Binder design against a bacterial YlbF family regulator

One histidine stands apart at the binding site of our target, a bacterial YlbF family regulator. It sits on a loop, while the rest of the site lies along helices that mix hydrophobic and charged side chains. We approach this surface with a helical minibinder of 79 residues.

The target: MDIIKMAREMGKEIQKSEIYANLNAAKKNNDEDEQLQDLIGQFNLKRIAINNQINDNQKHDEDEMRKLDSELKEIYNKILTNENMAAYNDAKNAMDDLMNQVSTILMHSVNGADPETCPSKQESGCSGSCSSCSGCH

The starting binder: MSAFEIMPEVFSDEGVERAEKRVEDPDGVNFDDLSPSEKVAFGLRLFRRKPGNLTPEQREQVKEGYALFNELWDAILNL

This is the structural model for those sequences.
């Protein structure tokens, strides 16, 4: 099948791309970042502590709950600003964008557009036009 | 929407302030009309009250908000 063979070749080209290399490097850097993994562990322990009290009126302590909520915020902000976590998010967004562009070209091609000239990005919604929405006026 | 885009509503100063106002009158809140991030923020702030001081509906809202919070966090971790 020529179409399936072309898809397999595209998969090989994706694996050669800088986007793919960056994503894999960012995943590895996240896994090897011991401070980040420790913060994630701490966050998960706070989630467990909250869960243990959420259904138990006798164990529930409103002062402790406020402290846990504040600690979650503090730990989350450290995770959010971690350099390796930020790099991973950027790499994932770049890969998602590539895959969306491929999917958009294929979608237009199935609908009869010229694959050479059709858009590679989704168009904006109905900005005053009624022809592109279901029942749009 | 990525979990990174939802969590600022939950943990930013502005998002926390909006959720705190909602939990001051939880009976006045239409939970089903809240966005996913607003549901999480509301549930986490309402959860600080003892379960015995919540209505059955409010206890369900806390559970739903916290379940969604955990789902979003797991999405971050499994990237």

Every structure and outcome here is a computed prediction, and none has been checked by experiment. Each candidate is built on the current lead, initially the starting binder, and compared with it.

1. We begin with F4→P in the binder's first helix, where the phenylalanine rests against target L80, M85 and N89. The candidate is predicted to bind much more weakly. Proline finds no lasting contact, and the binder's distant hydrogen bonds to target H60 and N57 go too. It probably leaves a hydrophobic patch uncovered and, lacking a backbone NH, may also disturb the helix.

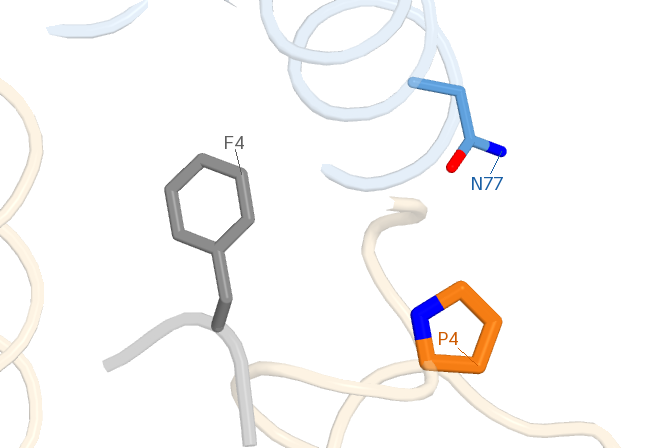
F4→P near target N77, with the old binder laid onto the new pose; the old side chain is gray, the new one orange and target residues blue. Throughout, dashed lines are the polar contacts of just the one model drawn; the description keeps to bonds found in a majority of the models.

2. F69→Y adds a hydroxyl to a ring in the fourth helix that lies against target F43, R47 and L72. The mutation is predicted to be damaging. The binder shifts, tyrosine only grazes target F43 and L72, and the salt bridge from binder D13 to target K73 breaks. This largely greasy spot seems ill suited to a polar tip.

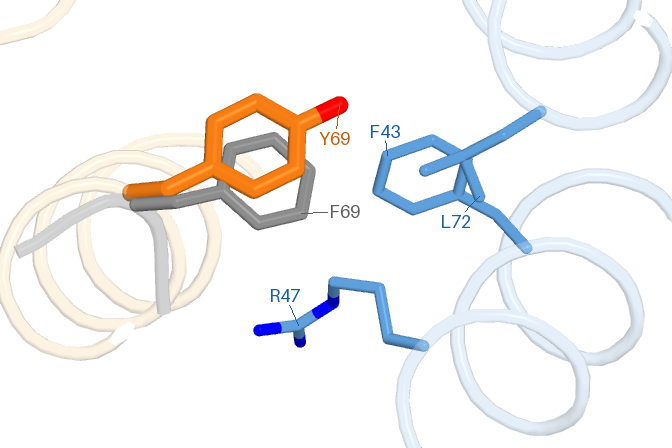
F69→Y with target F43, R47 and L72.

3. Next comes W73→T + L79→Q. The tryptophan, in the fourth helix, touches target I40, F43, R47, Y76 and I79 and hydrogen-bonds to N44; the terminal leucine meets target K92 and bonds to Y88 through its backbone. This is a poorer predicted binder. Threonine touches target F43 and bonds to R47, while glutamine bonds to N44. Those polar links probably cannot replace the lost packing, though the mutations share the blame.

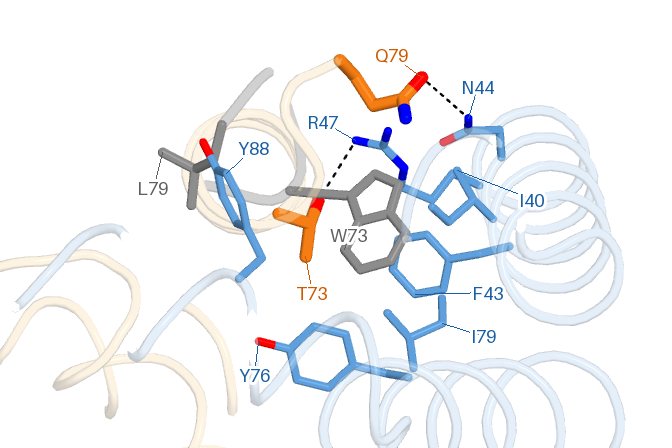
W73→T + L79→Q with target I40, F43, N44, R47, Y76, I79 and Y88.

4. W73→N changes that same widely connected tryptophan on its own. Predicted binding is far weaker, and no reliable pose emerges. Asparagine can hydrogen-bond, but is presumably too small and polar to cover the surface the indole ring spans.

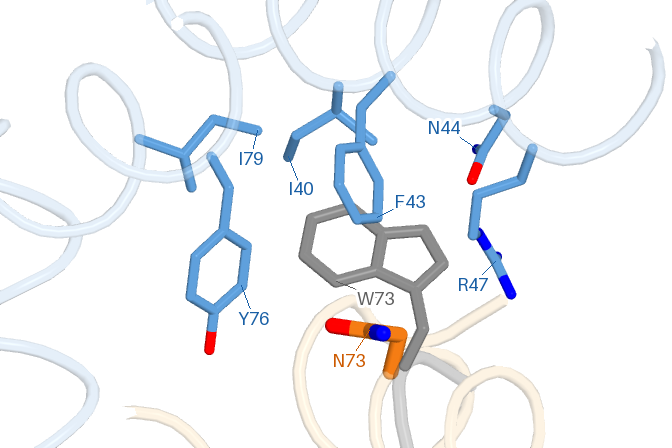
W73→N with target I40, F43, N44, R47, Y76 and I79.

5. K63→R exchanges positive residues in the fourth helix, where lysine just brushes target N55. The swap is predicted to be tolerated, with no gain. Arginine settles against that asparagine, but the contact seems too peripheral to matter, and the lead stays.

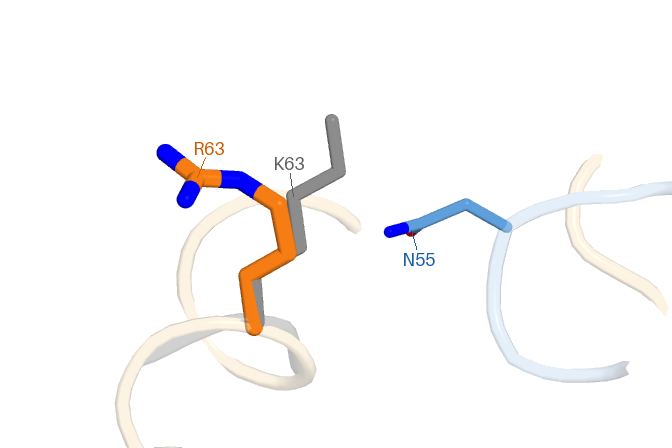
K63→R with target N55.

6. Now consider R48→I + L77→K. The arginine, in the third helix, lies along target M65, R66 and D69, forming a salt bridge with the last; the leucine, in the fourth, touches target I40. Together they are predicted to weaken binding. Isoleucine keeps the packing without the salt bridge, and lysine hardly reaches target I40 and N44. Either loss could be responsible on this evidence alone.

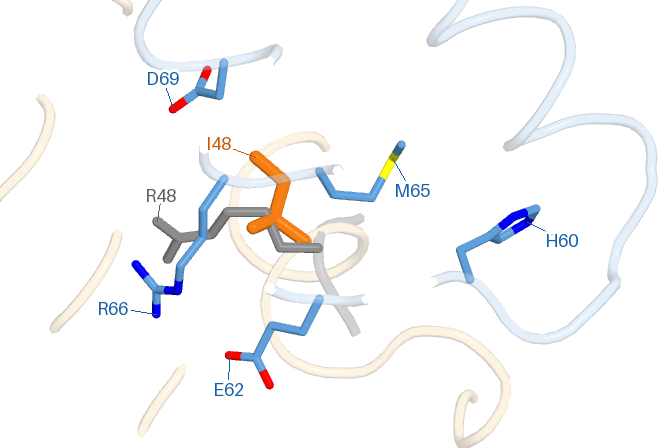
R48→I with target H60, E62, M65, R66 and D69.

7. L79→M alters the terminal residue, which sits by target Y88 and K92. Predicted binding is essentially unchanged. Methionine keeps the leucine's contacts and also leans on target Y88, but one flexible hydrophobic chain appears about as good as another. We keep the leucine.

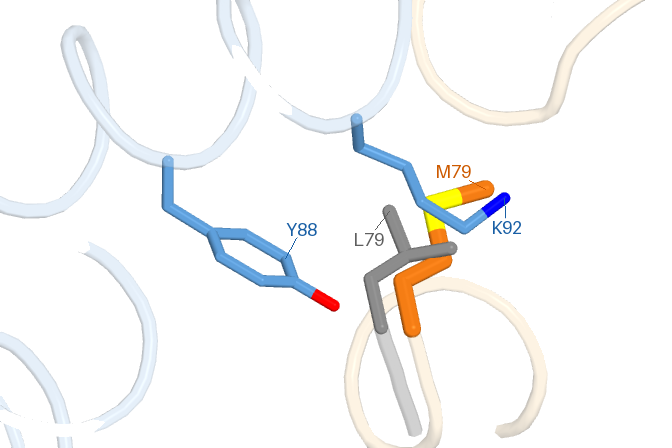
L79→M with target Y88 and K92.

8. L79→Y puts an aromatic ring in place of that leucine, again beside target Y88 and K92. This candidate is predicted to bind more tightly and becomes the current lead. Tyrosine reaches target L23, K92, M95 and D96 and hydrogen-bonds to D96, while the backbones of binder A75 and I76 bond to target K92. A ring with a polar tip plausibly suits this mixed surface, outweighing the lost salt bridge from binder D74 to target R47.

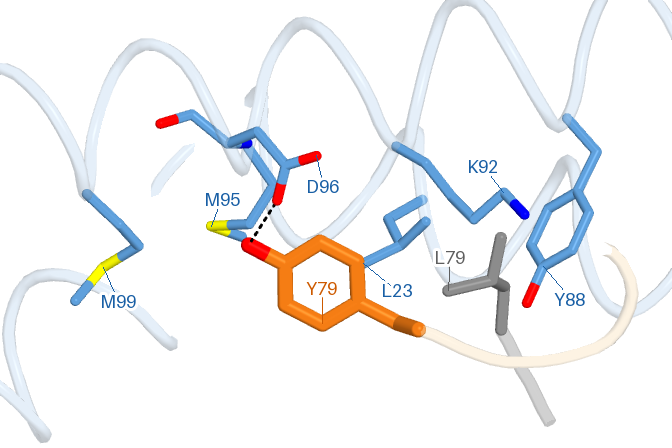
L79→Y with target L23, Y88, K92, M95, D96 and M99.

9. R48→I + Y79→V replaces the new tyrosine, with its reach to target M95 and D96, and the arginine, which in this lead touches target M65, bonds to H60 through its backbone and sits near the like-charged R66. The result is a poorer predicted binder. Isoleucine lies along target M65, R66 and D69, but valine holds no persistent contact, probably because it is too short.

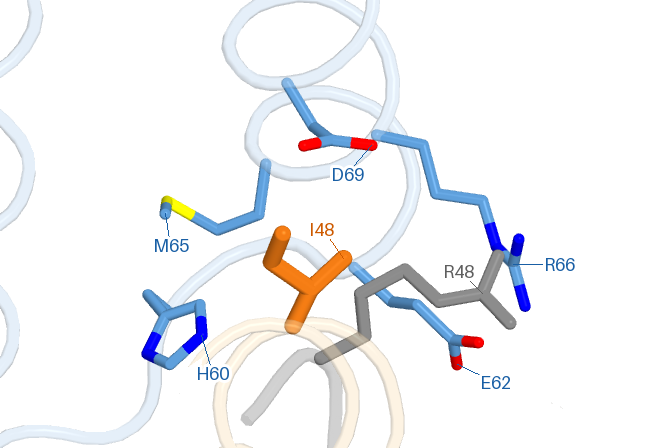
R48→I with target H60, E62, M65, R66 and D69.

10. R48→I alone separates those changes, removing only the arginine beside target H60, M65 and R66. It is predicted to be tolerated, and the lead stands. Isoleucine again packs along target M65, R66 and D69. We can infer that valine caused the previous decline, and lysine becomes the likelier culprit in candidate 6, although that had a different parent.

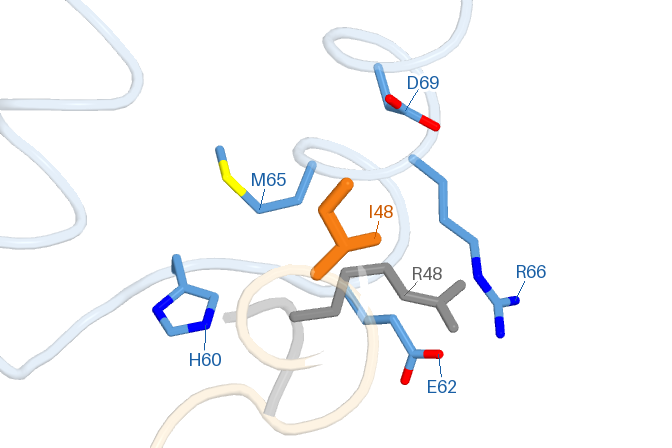
R48→I alone, with target H60, E62, M65, R66 and D69.

11. K50→M removes a charge from the loop after the third helix, where lysine rests on target H60. Binding is predicted to be weaker. Methionine makes no stable contact, and the backbone bonds from binder F47, R48 and R49 to that histidine vanish. Lysine may help position this loop against the target.

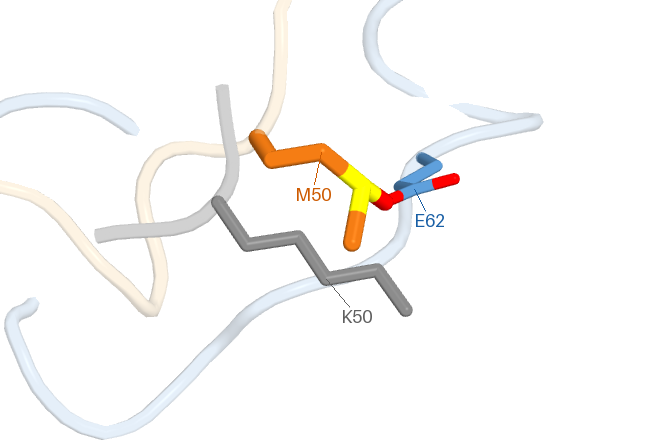
K50→M near target E62, with the old binder laid onto the new pose.

12. P51→L + Y79→R changes a loop proline touching target H60 and the tyrosine lying over target K92, M95 and D96. The pair is predicted to be severely damaging. Leucine touches target H60 and E62, but the neighboring backbone bonds to H60 disappear; arginine leaves the tyrosine's patch for a salt bridge with target D31. Both ends of the interface are disturbed, so we cannot apportion the cost.

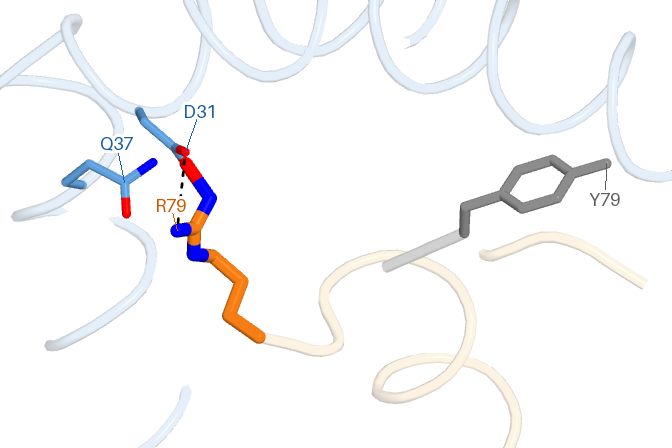
Y79→R near target D31 and Q37, with the old binder laid onto the new pose.

13. Y66→F + L77→M makes two conservative changes in the fourth helix. The tyrosine touches target I50, N51 and I54 and bonds to the backbone of R47; the leucine touches target I40, with a backbone bond to Y88. The candidate is predicted to bind about as well as the lead, which we retain. Phenylalanine preserves the packing, and methionine reaches target I40 and M85. The hydroxyl looks dispensable, unless the two effects cancel.

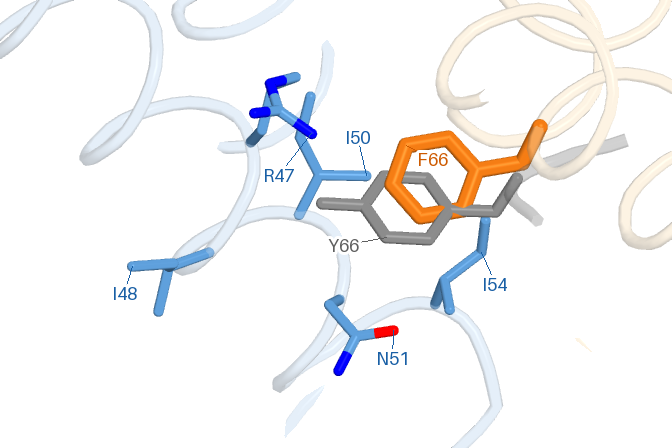
Y66→F with target R47, I48, I50, N51 and I54.

14. F11→K + F69→M replaces two rings that both touch target F43 and L72. Binder F11, in the first helix, also meets target K73 and Y76, and binder F69 meets target R47. This is a much poorer predicted binder, with no dependable pose. Stripping both rings and introducing a charge likely disrupts the hydrophobic center, though neither mutation is isolated.

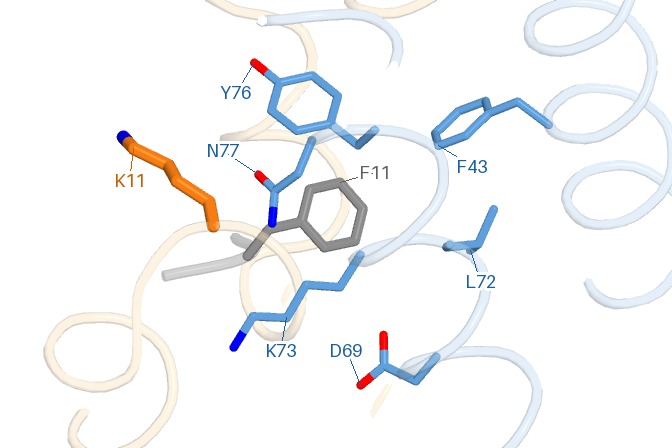
F11→K with target F43, D69, L72, K73, Y76 and N77, the variant laid onto the earlier design's pose.

15. L77→R places a charge where leucine touches target I40 and bonds to Y88 through its backbone. The candidate is predicted to bind more weakly. Arginine merely skims target Q37, I40 and Y88. Together with the earlier lysine, this suggests that a positive side chain is a poor match for this hydrophobic spot.

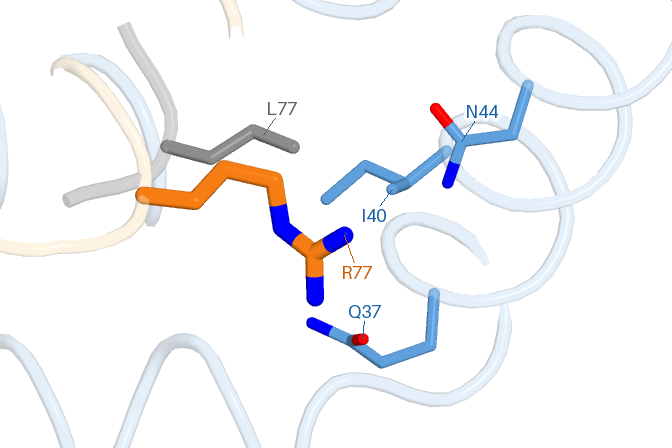
L77→R with target Q37, I40 and N44.

16. P8→S + L77→F changes the same leucine beside target I40, along with a first-helix proline that has no regular target contact. The combination is predicted to be advantageous and becomes the current lead. Serine hydrogen-bonds to target Y76 through both side chain and backbone, while phenylalanine spans target I40 and M85 and keeps the backbone bond to Y88. New polar bonds and broader packing could each help; we cannot credit either alone.

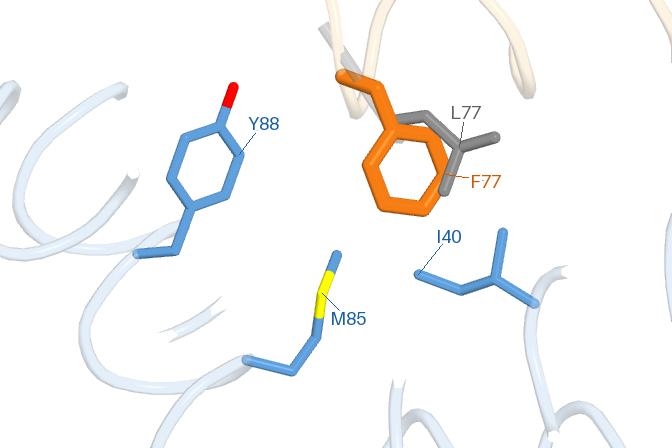
L77→F with target I40, M85 and Y88.

17. R48→S + Y66→A shrinks two large residues. In this lead, the arginine lies along target M65, R66 and D69, attracted to the aspartate but close to a like charge; the tyrosine touches target I50 and N51 and bonds to the backbone of R47. The candidate is predicted to bind more tightly, and both mutations carry forward. Serine still touches target M65 and D69, alanine scarcely meets target N51 and I54, and binder F47 gains target Q53. Relief of repulsion is possible, but binder R49 now approaches target R66 instead, so the contacts do not really explain the gain.

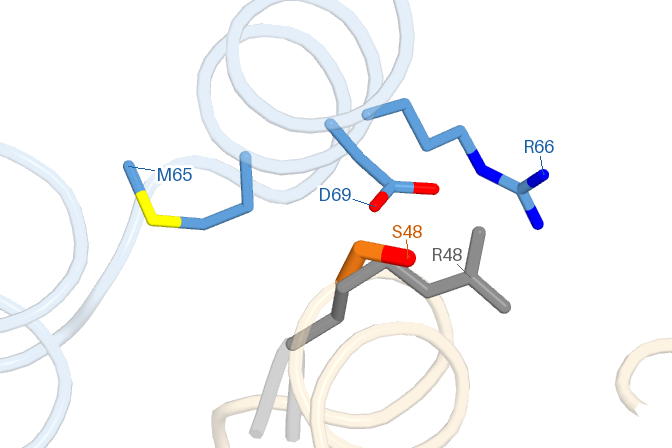
R48→S with target M65, R66 and D69.

18. E5→A trims a first-helix glutamate that only glances off target N93. The change is predicted to be neutral, and we leave it behind. Alanine has no consistent target contact, suggesting that this position contributes little.

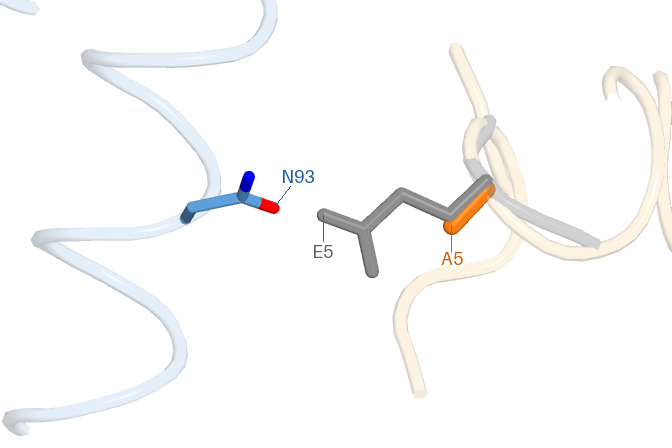
E5→A with target N93.

19. F11→N + S48→T replaces the ring against target F43, L72, K73 and Y76, and the serine against target M65 and D69. Binding is predicted to be far weaker. Threonine keeps the serine's contacts. Asparagine hydrogen-bonds to target N77 and the backbone of K73 but abandons F43 and L72, while binder F4 loses target Y76 and M85. The missing ring is the likelier cause, though it is not tested alone.

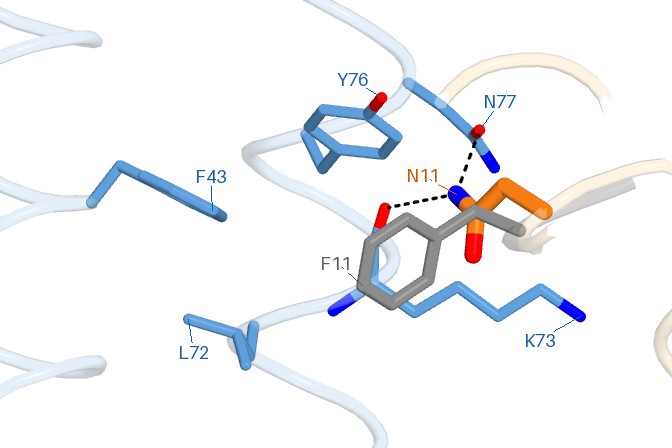
F11→N with target F43, L72, K73, Y76 and N77.

The best design is candidate 17, carrying P8→S + R48→S + Y66→A + L77→F + L79→Y. It is predicted to bind much more tightly than the starting binder, with a confidently modelled interface.

Its sequence: MSAFEIMSEVFSDEGVERAEKRVEDPDGVNFDDLSPSEKVAFGLRLFSRKPGNLTPEQREQVKEGAALFNELWDAIFNY

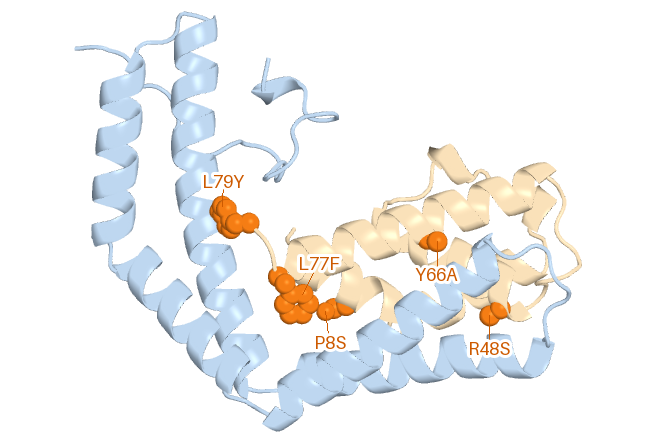
The final complex, with the target pale blue, the binder pale orange and side chains that differ from the start as orange spheres.

So what does this target want? The predictions favor an aromatic core: binder F11, F69 and W73 around target F43, with F4 covering target L80 and M85. They favor a hydrophobic residue at binder position 77, against target I40, and tyrosine at 79, where it packs near target M95 and hydrogen-bonds to D96. Serine at binder position 8 offers hydrogen bonds to target Y76, although its benefit appears only in combination.

Toward the target's histidine loop, the predictions favor keeping binder K50 and, less certainly, P51. Binder F47 packs here too, but is never varied. Binder positions 48 and 66 can be small, at least together, and 5 and 63 accept the substitutions tried. The changes to avoid, by these predictions, are proline at binder position 4, a hydroxyl on the ring at 69, positive charge at 77, and trading the core rings for small polar side chains, even ones that make new hydrogen bonds.